# A helical minibinder against a Nitrospirota NADH dehydrogenase

The starting design was a 70-residue, three-helix minibinder set against an NADH dehydrogenase from unclassified Nitrospirota, possibly a single domain of that protein. All structures and binding effects described here were computed, not measured.

Target sequence: MNDTLDKIVADYRDNGGNVISLLQETQEAFGYIPREAVDYFSAQLGIAPSRFYGVATFYSQFRLNPTGKNKIIACCGTACHVRGAERILSGIKRELSLAEEEETTQDKEFTVEKVACLGFCSFAPVVLINGEVHGKTNADPILKEIRKLKNK

Starting binder: HRRLLRRAREAAREADRIFNDEEKKEFAKVAIKMQKAAQKVQSKRSYKRFLRRRNEMDEVFERILERKAA

Predicted starting complex, target first:
């Protein structure tokens, strides 16, 4: 974590002190704005934490709550629905004990998102797990991968 | 906007028709990143991010076509 934060601090100093850019780099690196990152920036740059939180809450692009350590993205649309994508998504959420409206597990180990289908019908259903593409899949292989990640 | 995704859908349908499974995996990765960016467009900055992702997707599509033609 500190090596990444040091790079972001260096970029801030090199780029003329833009807090918005600093927070964007932070979110790109971690998926959200960690409290410990804000504390580190505050200590390193002499800027009150409230300045960072003021900017982060003003712009809707910033997330202050952690995203899950493992990221699952399911492609859901009309074509994927026919091939069982909704059944896969429901199975994932059931395995992770997520309510329909919830995206991130309470222990912050998993985040599940869905995206609209692009019409990739012969490759559907498509699920990404930590950037790895699983095409022509169904619930069983996806749940097996999730259980492996739970044991790490 | 619906029109933001029209070109992407056309590329995906063509990829679905002519790409093999490994090529489909390569294309799907960038197509999904573009789709996520499209869902988050709410400002000039996020629109520019979407355009970058769309350009990346188009480049991957063309690179795969070039390899298939070789």
């Amino acid at each position: 974590m500190n090596d990444t934060l040091d790079k972001i601090v260096a970029d801030y100093r090199d780029n003329g002190g833009n807090v918005i850019s600093l927070l964007q780099e932070t979110q790109e690196a971690f998926g959200y704005i960690p409290r410990e990152a804000v504390d580190y920036f505050s200590a390193q740059l002499g800027i009150a934490p409230s300045r960072f939180y003021g900017v982060a809450t003003f712009y809707s692009q910033f997330r202050l709550n952690p995203t899950g350590k493992n990221k699952i993205i399911a492609c859901c649309g009309t074509a994927c629905h026919v091939r069982g994508a909704e059944r896969i998504l429901s199975g994932i959420k059931r395995e992770l004990s997520l309510a329909e409206e919830e995206e991130t597990t309470q222990d912050k180990e998993f985040t599940v998102e869905k995206v609209a289908c692009l019409g990739f019908c012969s490759f559907a259903p498509v699920v990404l797990i930590n950037g790895e593409v699983h095409g022509k899949t169904n619930a069983d292989p996806i749940l097996k991968e999730i259980r492996k990640l739970k044991n790490k | 906007h619906r029109r933001l995704l029209r070109r992407a859908r056309e590329a995906a349908r063509e990829a679905d028709r002519i790409f093999n499974d490994e090529e489909k995996k390569e294309f799907a990765k960038v197509a999904i990143k573009m789709q996520k960016a499209a869902q988050k467009v709410q400002s000039k900055r996020s629109y520019k991010r979407f355009l970058r992702r769309r350009n990346e997707m188009d480049e991957v599509f063309e690179r795969i076509l070039e390899r298939k033609a070789a």

Helix 2 supplied most of the interface. Its Lys24, Lys25, Phe27 and Ala28 gathered around the target's Phe120 and Phe123, while Ile32, Gln35 and Lys36 lay along the neighboring strands. Binder Asp21 formed a salt bridge with target Lys136, and binder Arg49, on helix 3, formed one with target Glu28. From helix 1, Asp16 hydrogen-bonded to target Ser122.

Each step mutated the binder and was compared with the incumbent, the best design up to that point.

## The charged edge and the aromatic patch

In step 1, Lys36→Glu was predicted to strengthen binding. The lysine had packed on target Ile73 and Val115 and paired with Glu113. Glutamate formed a salt bridge with target Lys71 instead, although it sat near the like charge of Glu113. Binder Gln35 also reached target Val115, and Gln39 hydrogen-bonded to the backbone of target Lys114. These gains apparently outweighed any repulsion, and the variant became the incumbent.

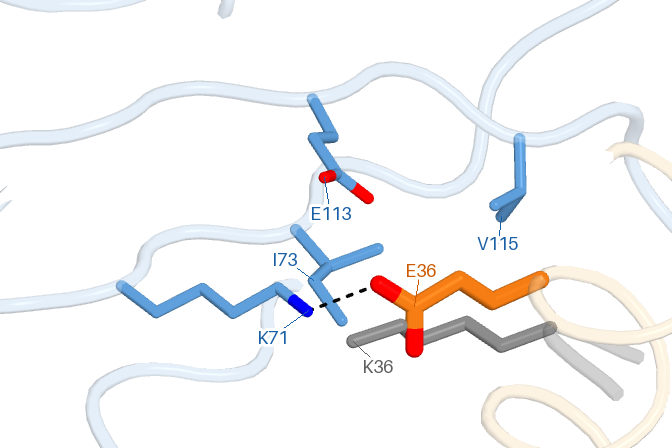
Lys36→Glu with target Lys71, Ile73, Glu113 and Val115, showing the old side chain in gray, the new in orange and target residues in blue. The close-ups each come from a single predicted structure, whose polar contacts are dashed; the description keeps to bonds found in a majority of the models.

Step 2, Arg2→Ser/Lys24→Met, gave a better predicted binder, and both mutations were kept. Position 2 had no lasting contact before or after. Methionine gave up the lysine's hydrogen bond to target Ser122 but still packed on Phe120 and Phe123, and binder Ile32 now reached Phe120 too. An uncharged chain plausibly suited those rings better, though neither mutation was tested alone.

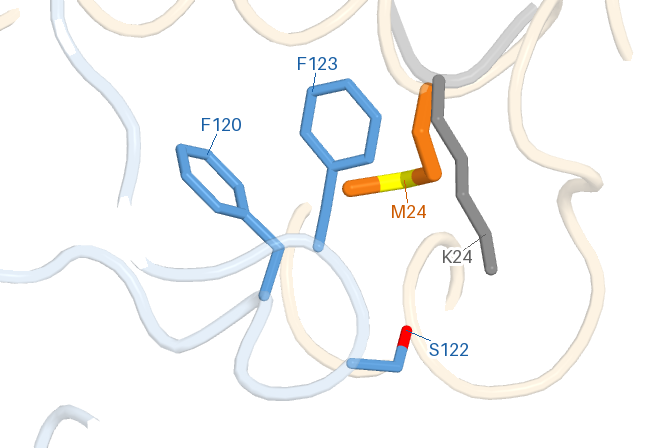
Lys24→Met beside target Phe120, Ser122 and Phe123.

With Met24→Leu/Arg49→Lys in step 3, predicted binding was weaker. Leucine lay against the same rings, and Lys49 grazed target Glu28, which the arginine no longer held. Target Phe120 gained binder Ala31 as a neighbor but lost Ile32. Branched leucine may have fitted less well than flexible methionine, but the pairing left the cause uncertain.

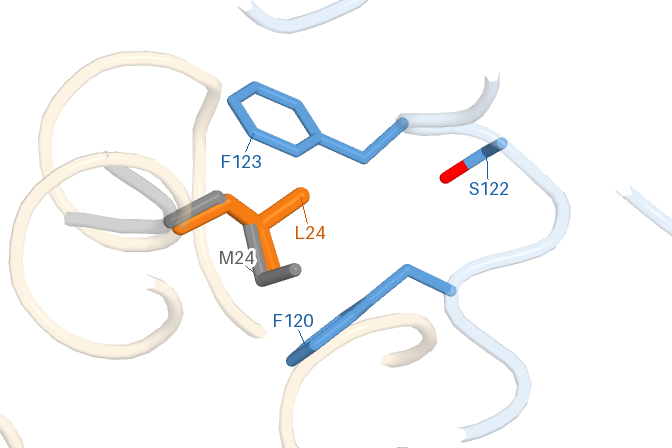
Met24→Leu near target Phe120, Ser122 and Phe123, with the old binder laid onto the new pose.

## The ends of helix 2 and the Leu118 loop

Step 4, Asp21→Phe/Ser43→Ala, was predicted to weaken binding severely. The variant could not be placed on the target with confidence. Ser43, in a binder loop, had made no stable contact, whereas Asp21 had paired with target Lys136. Replacing that charge with a bulky ring was the likelier cause, though Ala43 could have contributed.

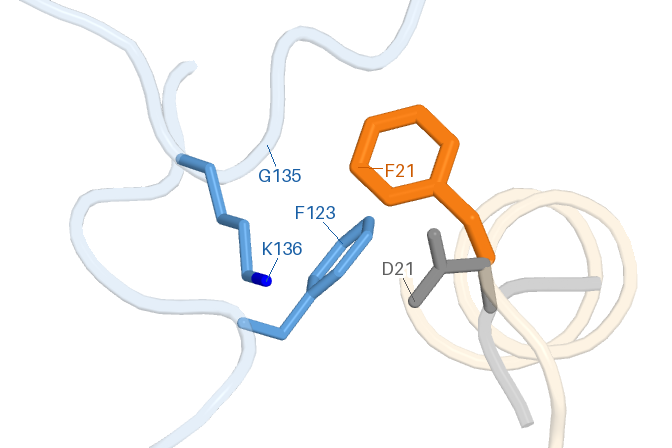
Asp21→Phe with target Phe123, Gly135 and Lys136.

Arg9→His/Ala12→Gly, in step 5, left predicted binding about the same. Histidine skimmed target Cys117, Leu118 and Gly119, much as arginine had skimmed Leu118. Glycine traded the alanine's packing on Leu118 for faint contacts along that loop. The alanine's methyl group seemed dispensable in this combination, and the incumbent stayed.

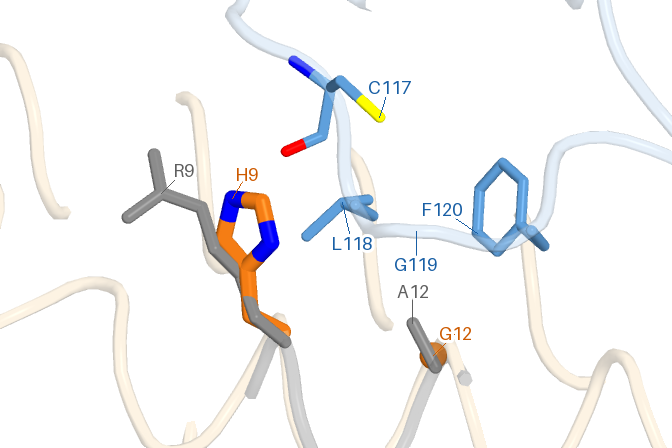
Arg9→His and Ala12→Gly beside target Cys117, Leu118, Gly119 and Phe120.

In step 6, Leu4→Pro/Lys33→Leu was predicted to boost binding, and the pair was carried forward. Neither residue at position 4 engaged the target. Lys33 had only brushed target Leu128, but leucine packed against it. Binder Lys29 also settled on target Gly131, while Lys25 left Phe123. The leucine-to-leucine hydrophobic contact offered the simplest explanation, although a role for the proline could not be excluded.

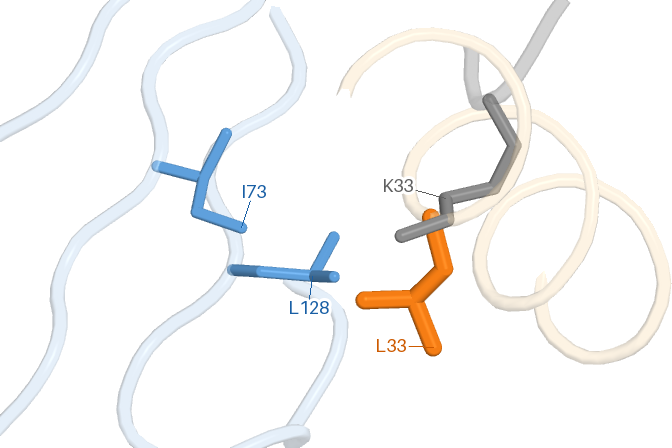
Lys33→Leu with target Ile73 and Leu128.

## The flanking helices

Step 7, Leu5→Met, made little difference to predicted binding. The leucine had no persistent target contact, and the longer methionine just reached target Leu118, presumably burying too little surface to matter.

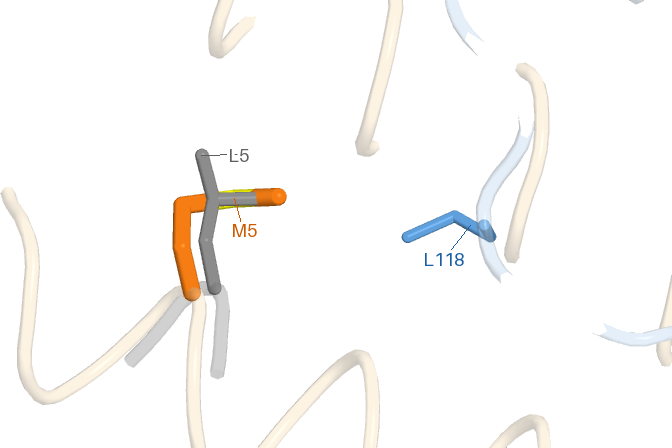
Leu5→Met near target Leu118.

Predicted binding was also essentially unchanged by Arg49→His in step 8. The incumbent's arginine had no regular partner, and histidine only grazed target Ser60. The salt bridge seen here in the starting design was already gone, so there was probably little to lose.

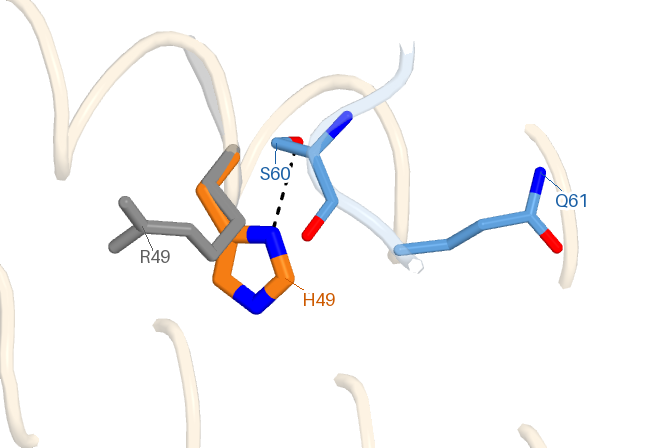
Arg49→His near target Ser60 and Gln61, with the old binder laid onto the new pose.

## Along the face of helix 2

Asp21→Gly made step 9 a poorer predicted binder. The salt bridge to target Lys136 disappeared, and glycine made only glancing contact with Phe123. New packing by binder Asp16 on target Cys121, and by Lys25 on Phe123, did not compensate. Together with step 4, this suggested that the negative charge mattered, though glycine might also have loosened the helix.

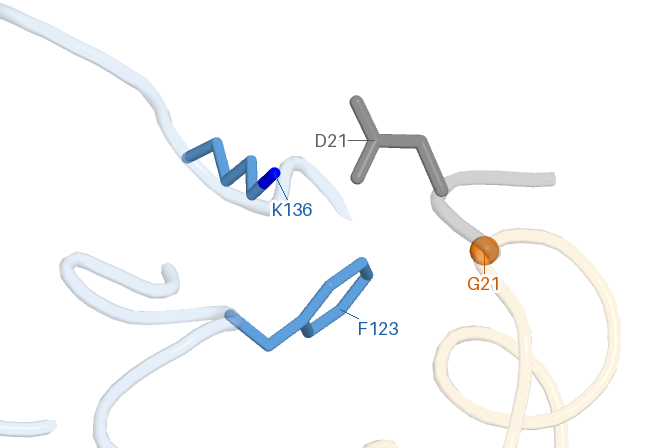
Asp21→Gly with target Phe123 and Lys136.

In step 10, Ile32→Asn was predicted to diminish binding sharply. No reliable pose emerged. The isoleucine had nestled among target Ile73, Cys75, Phe120, Val126 and Leu128. Asparagine is similar in size, but burying its amide there would likely mean shedding water without finding replacement hydrogen bonds.

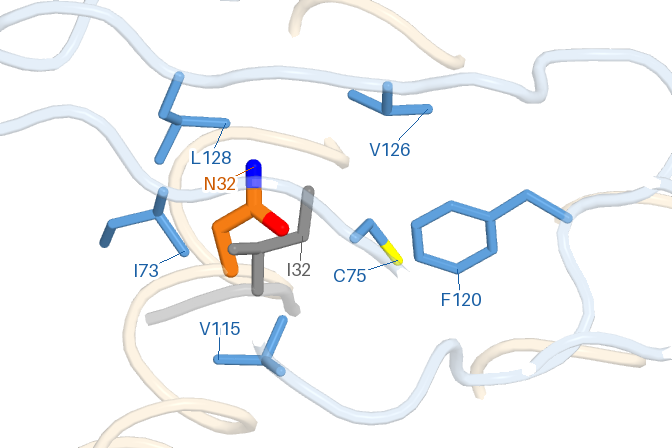
Ile32→Asn among target Ile73, Cys75, Val115, Phe120, Val126 and Leu128, with the variant laid onto the earlier design's pose.

## Across helices 1 and 3

Predicted binding was weaker after step 11, Ala12→Thr/Arg13→Phe. Threonine kept the alanine's packing on target Leu118, added Phe120 and hydrogen-bonded to the Leu118 backbone. Phe13, like the arginine, hardly met the loop. Meanwhile, binder Ile32 lost target Cys75, and binder Met34 lost Leu118. One or both mutations may have nudged helix 2 out of place, a reminder that local gains can come with losses elsewhere.

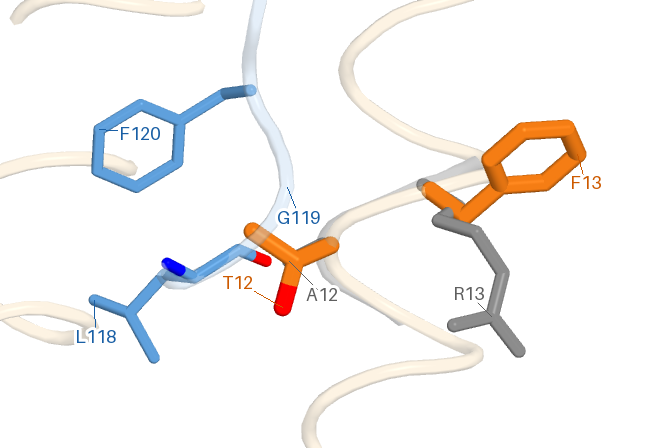
Ala12→Thr and Arg13→Phe beside target Leu118, Gly119 and Phe120.

Step 12, Arg7→Glu/Asn20→Thr, was a comparable predicted binder to the incumbent. Neither position had a lasting target contact before or after. Binder Lys25 slipped off target Val133 at no evident cost.

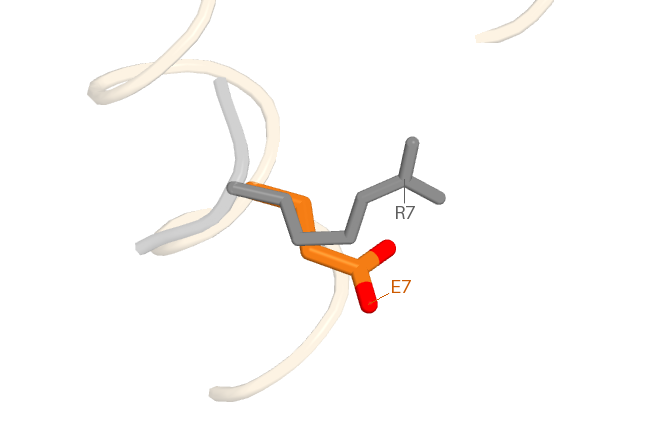
Arg7→Glu, with no target residue close enough to be drawn.

In step 13, Arg49→Asp had no appreciable effect on predicted binding. Neither side chain held on to the target. Tolerance of both histidine and a charge reversal here pointed toward Leu24 as the problem in step 3, without proving it.

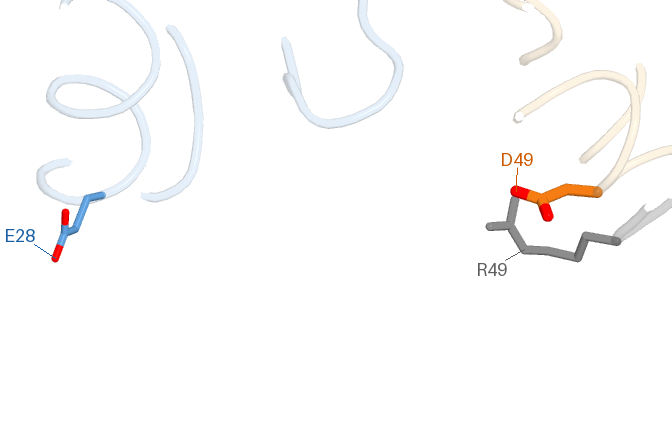
Arg49→Asp with target Glu28.

Leu5→Met/Glu10→Arg, in step 14, left predicted binding roughly level. Methionine again brushed target Leu118. Position 10 stayed out of contact with either charge, which probably explained its tolerance.

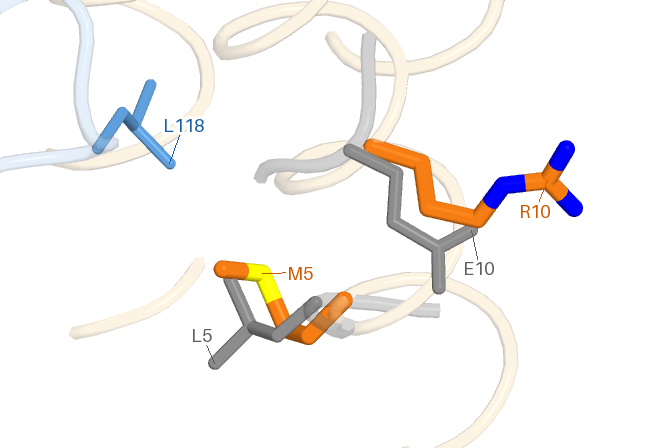
Leu5→Met and Glu10→Arg with target Leu118.

Step 15, Arg54→Phe/Glu66→Ala, was predicted neither to strengthen nor to weaken binding noticeably. Both helix 3 positions lacked stable target contacts throughout, so the added hydrophobic surface apparently had nothing on the target to pack against.

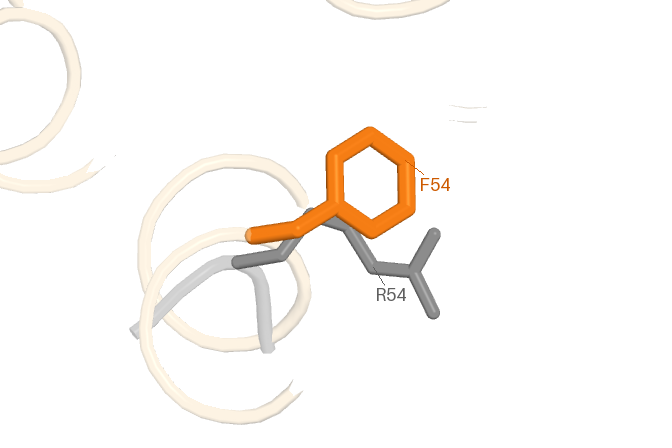
Arg54→Phe, with no target residue near enough to be shown.

## Around Phe120 and Leu118

Phe27→His, in step 16, gave a far poorer predicted binder. Its position on the target could not be modelled confidently. The phenylalanine had touched target Phe120 only lightly, so direct contacts did not explain so large an effect. It may have supported the binder's own fold or shielded the hydrophobic patch, roles a more polar ring would fill less well.

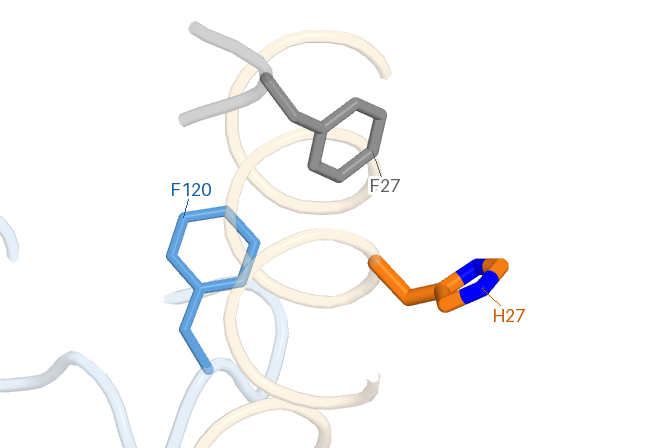
Phe27→His beside target Phe120, with the variant laid onto the earlier design's pose.

With Leu5→Met/Glu66→Ala in step 17, predicted binding hardly moved. Methionine once more grazed target Leu118, and position 66 remained out of contact, consistent with the earlier steps containing these mutations.

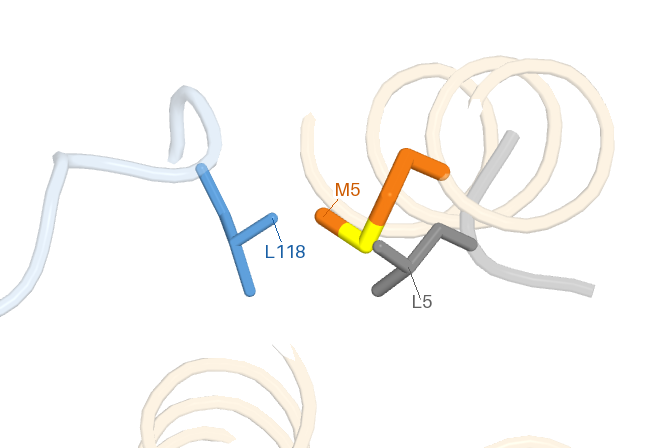
Leu5→Met next to target Leu118.

## The resulting interface

The best design overall was the incumbent from step 6, carrying Arg2→Ser/Leu4→Pro/Lys24→Met/Lys33→Leu/Lys36→Glu. It was a far better predicted binder than the starting design, and its interface was modelled with confidence.

Final binder: HSRPLRRAREAAREADRIFNDEEMKEFAKVAILMQEAAQKVQSKRSYKRFLRRRNEMDEVFERILERKAA

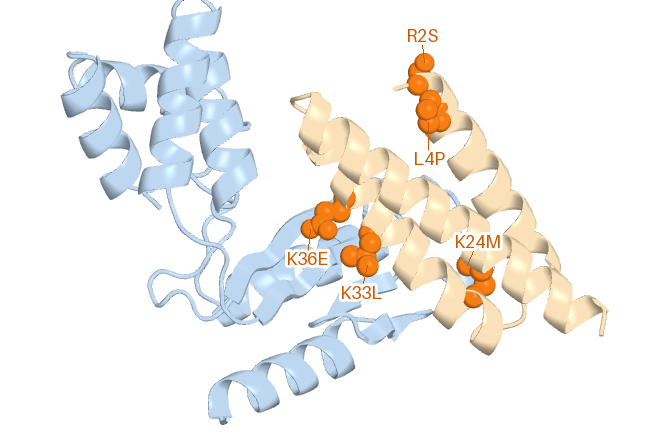
The whole final complex, with the target in pale blue, the binder in pale orange and side chains that differ from the start as orange spheres.

## What this target wants from a binder

The predictions favored a hydrophobic face on binder helix 2. Ile32 filled the pocket lined by target Ile73, Cys75, Phe120, Val126 and Leu128, and Phe27 was important despite its slight contact. Met24 against target Phe120 and Phe123, and Leu33 against target Leu128, were also favored, although each arrived with a second mutation.

Around that face, the predictions favored acidic residues opposite target lysines: Asp21 for Lys136 and Glu36 for Lys71. Binder Asp16 and Gln39 supplied hydrogen bonds to the target backbone, but neither was varied.

The changes to avoid, by these predictions, were more polar residues at binder positions 27 and 32 and loss of the acid at 21. More tentatively, so were leucine at 24 and the threonine and phenylalanine pair at 12 and 13. Binder positions with little or no target contact, such as 5, 7, 10, 49, 54 and 66, generally tolerated change but offered little predicted gain.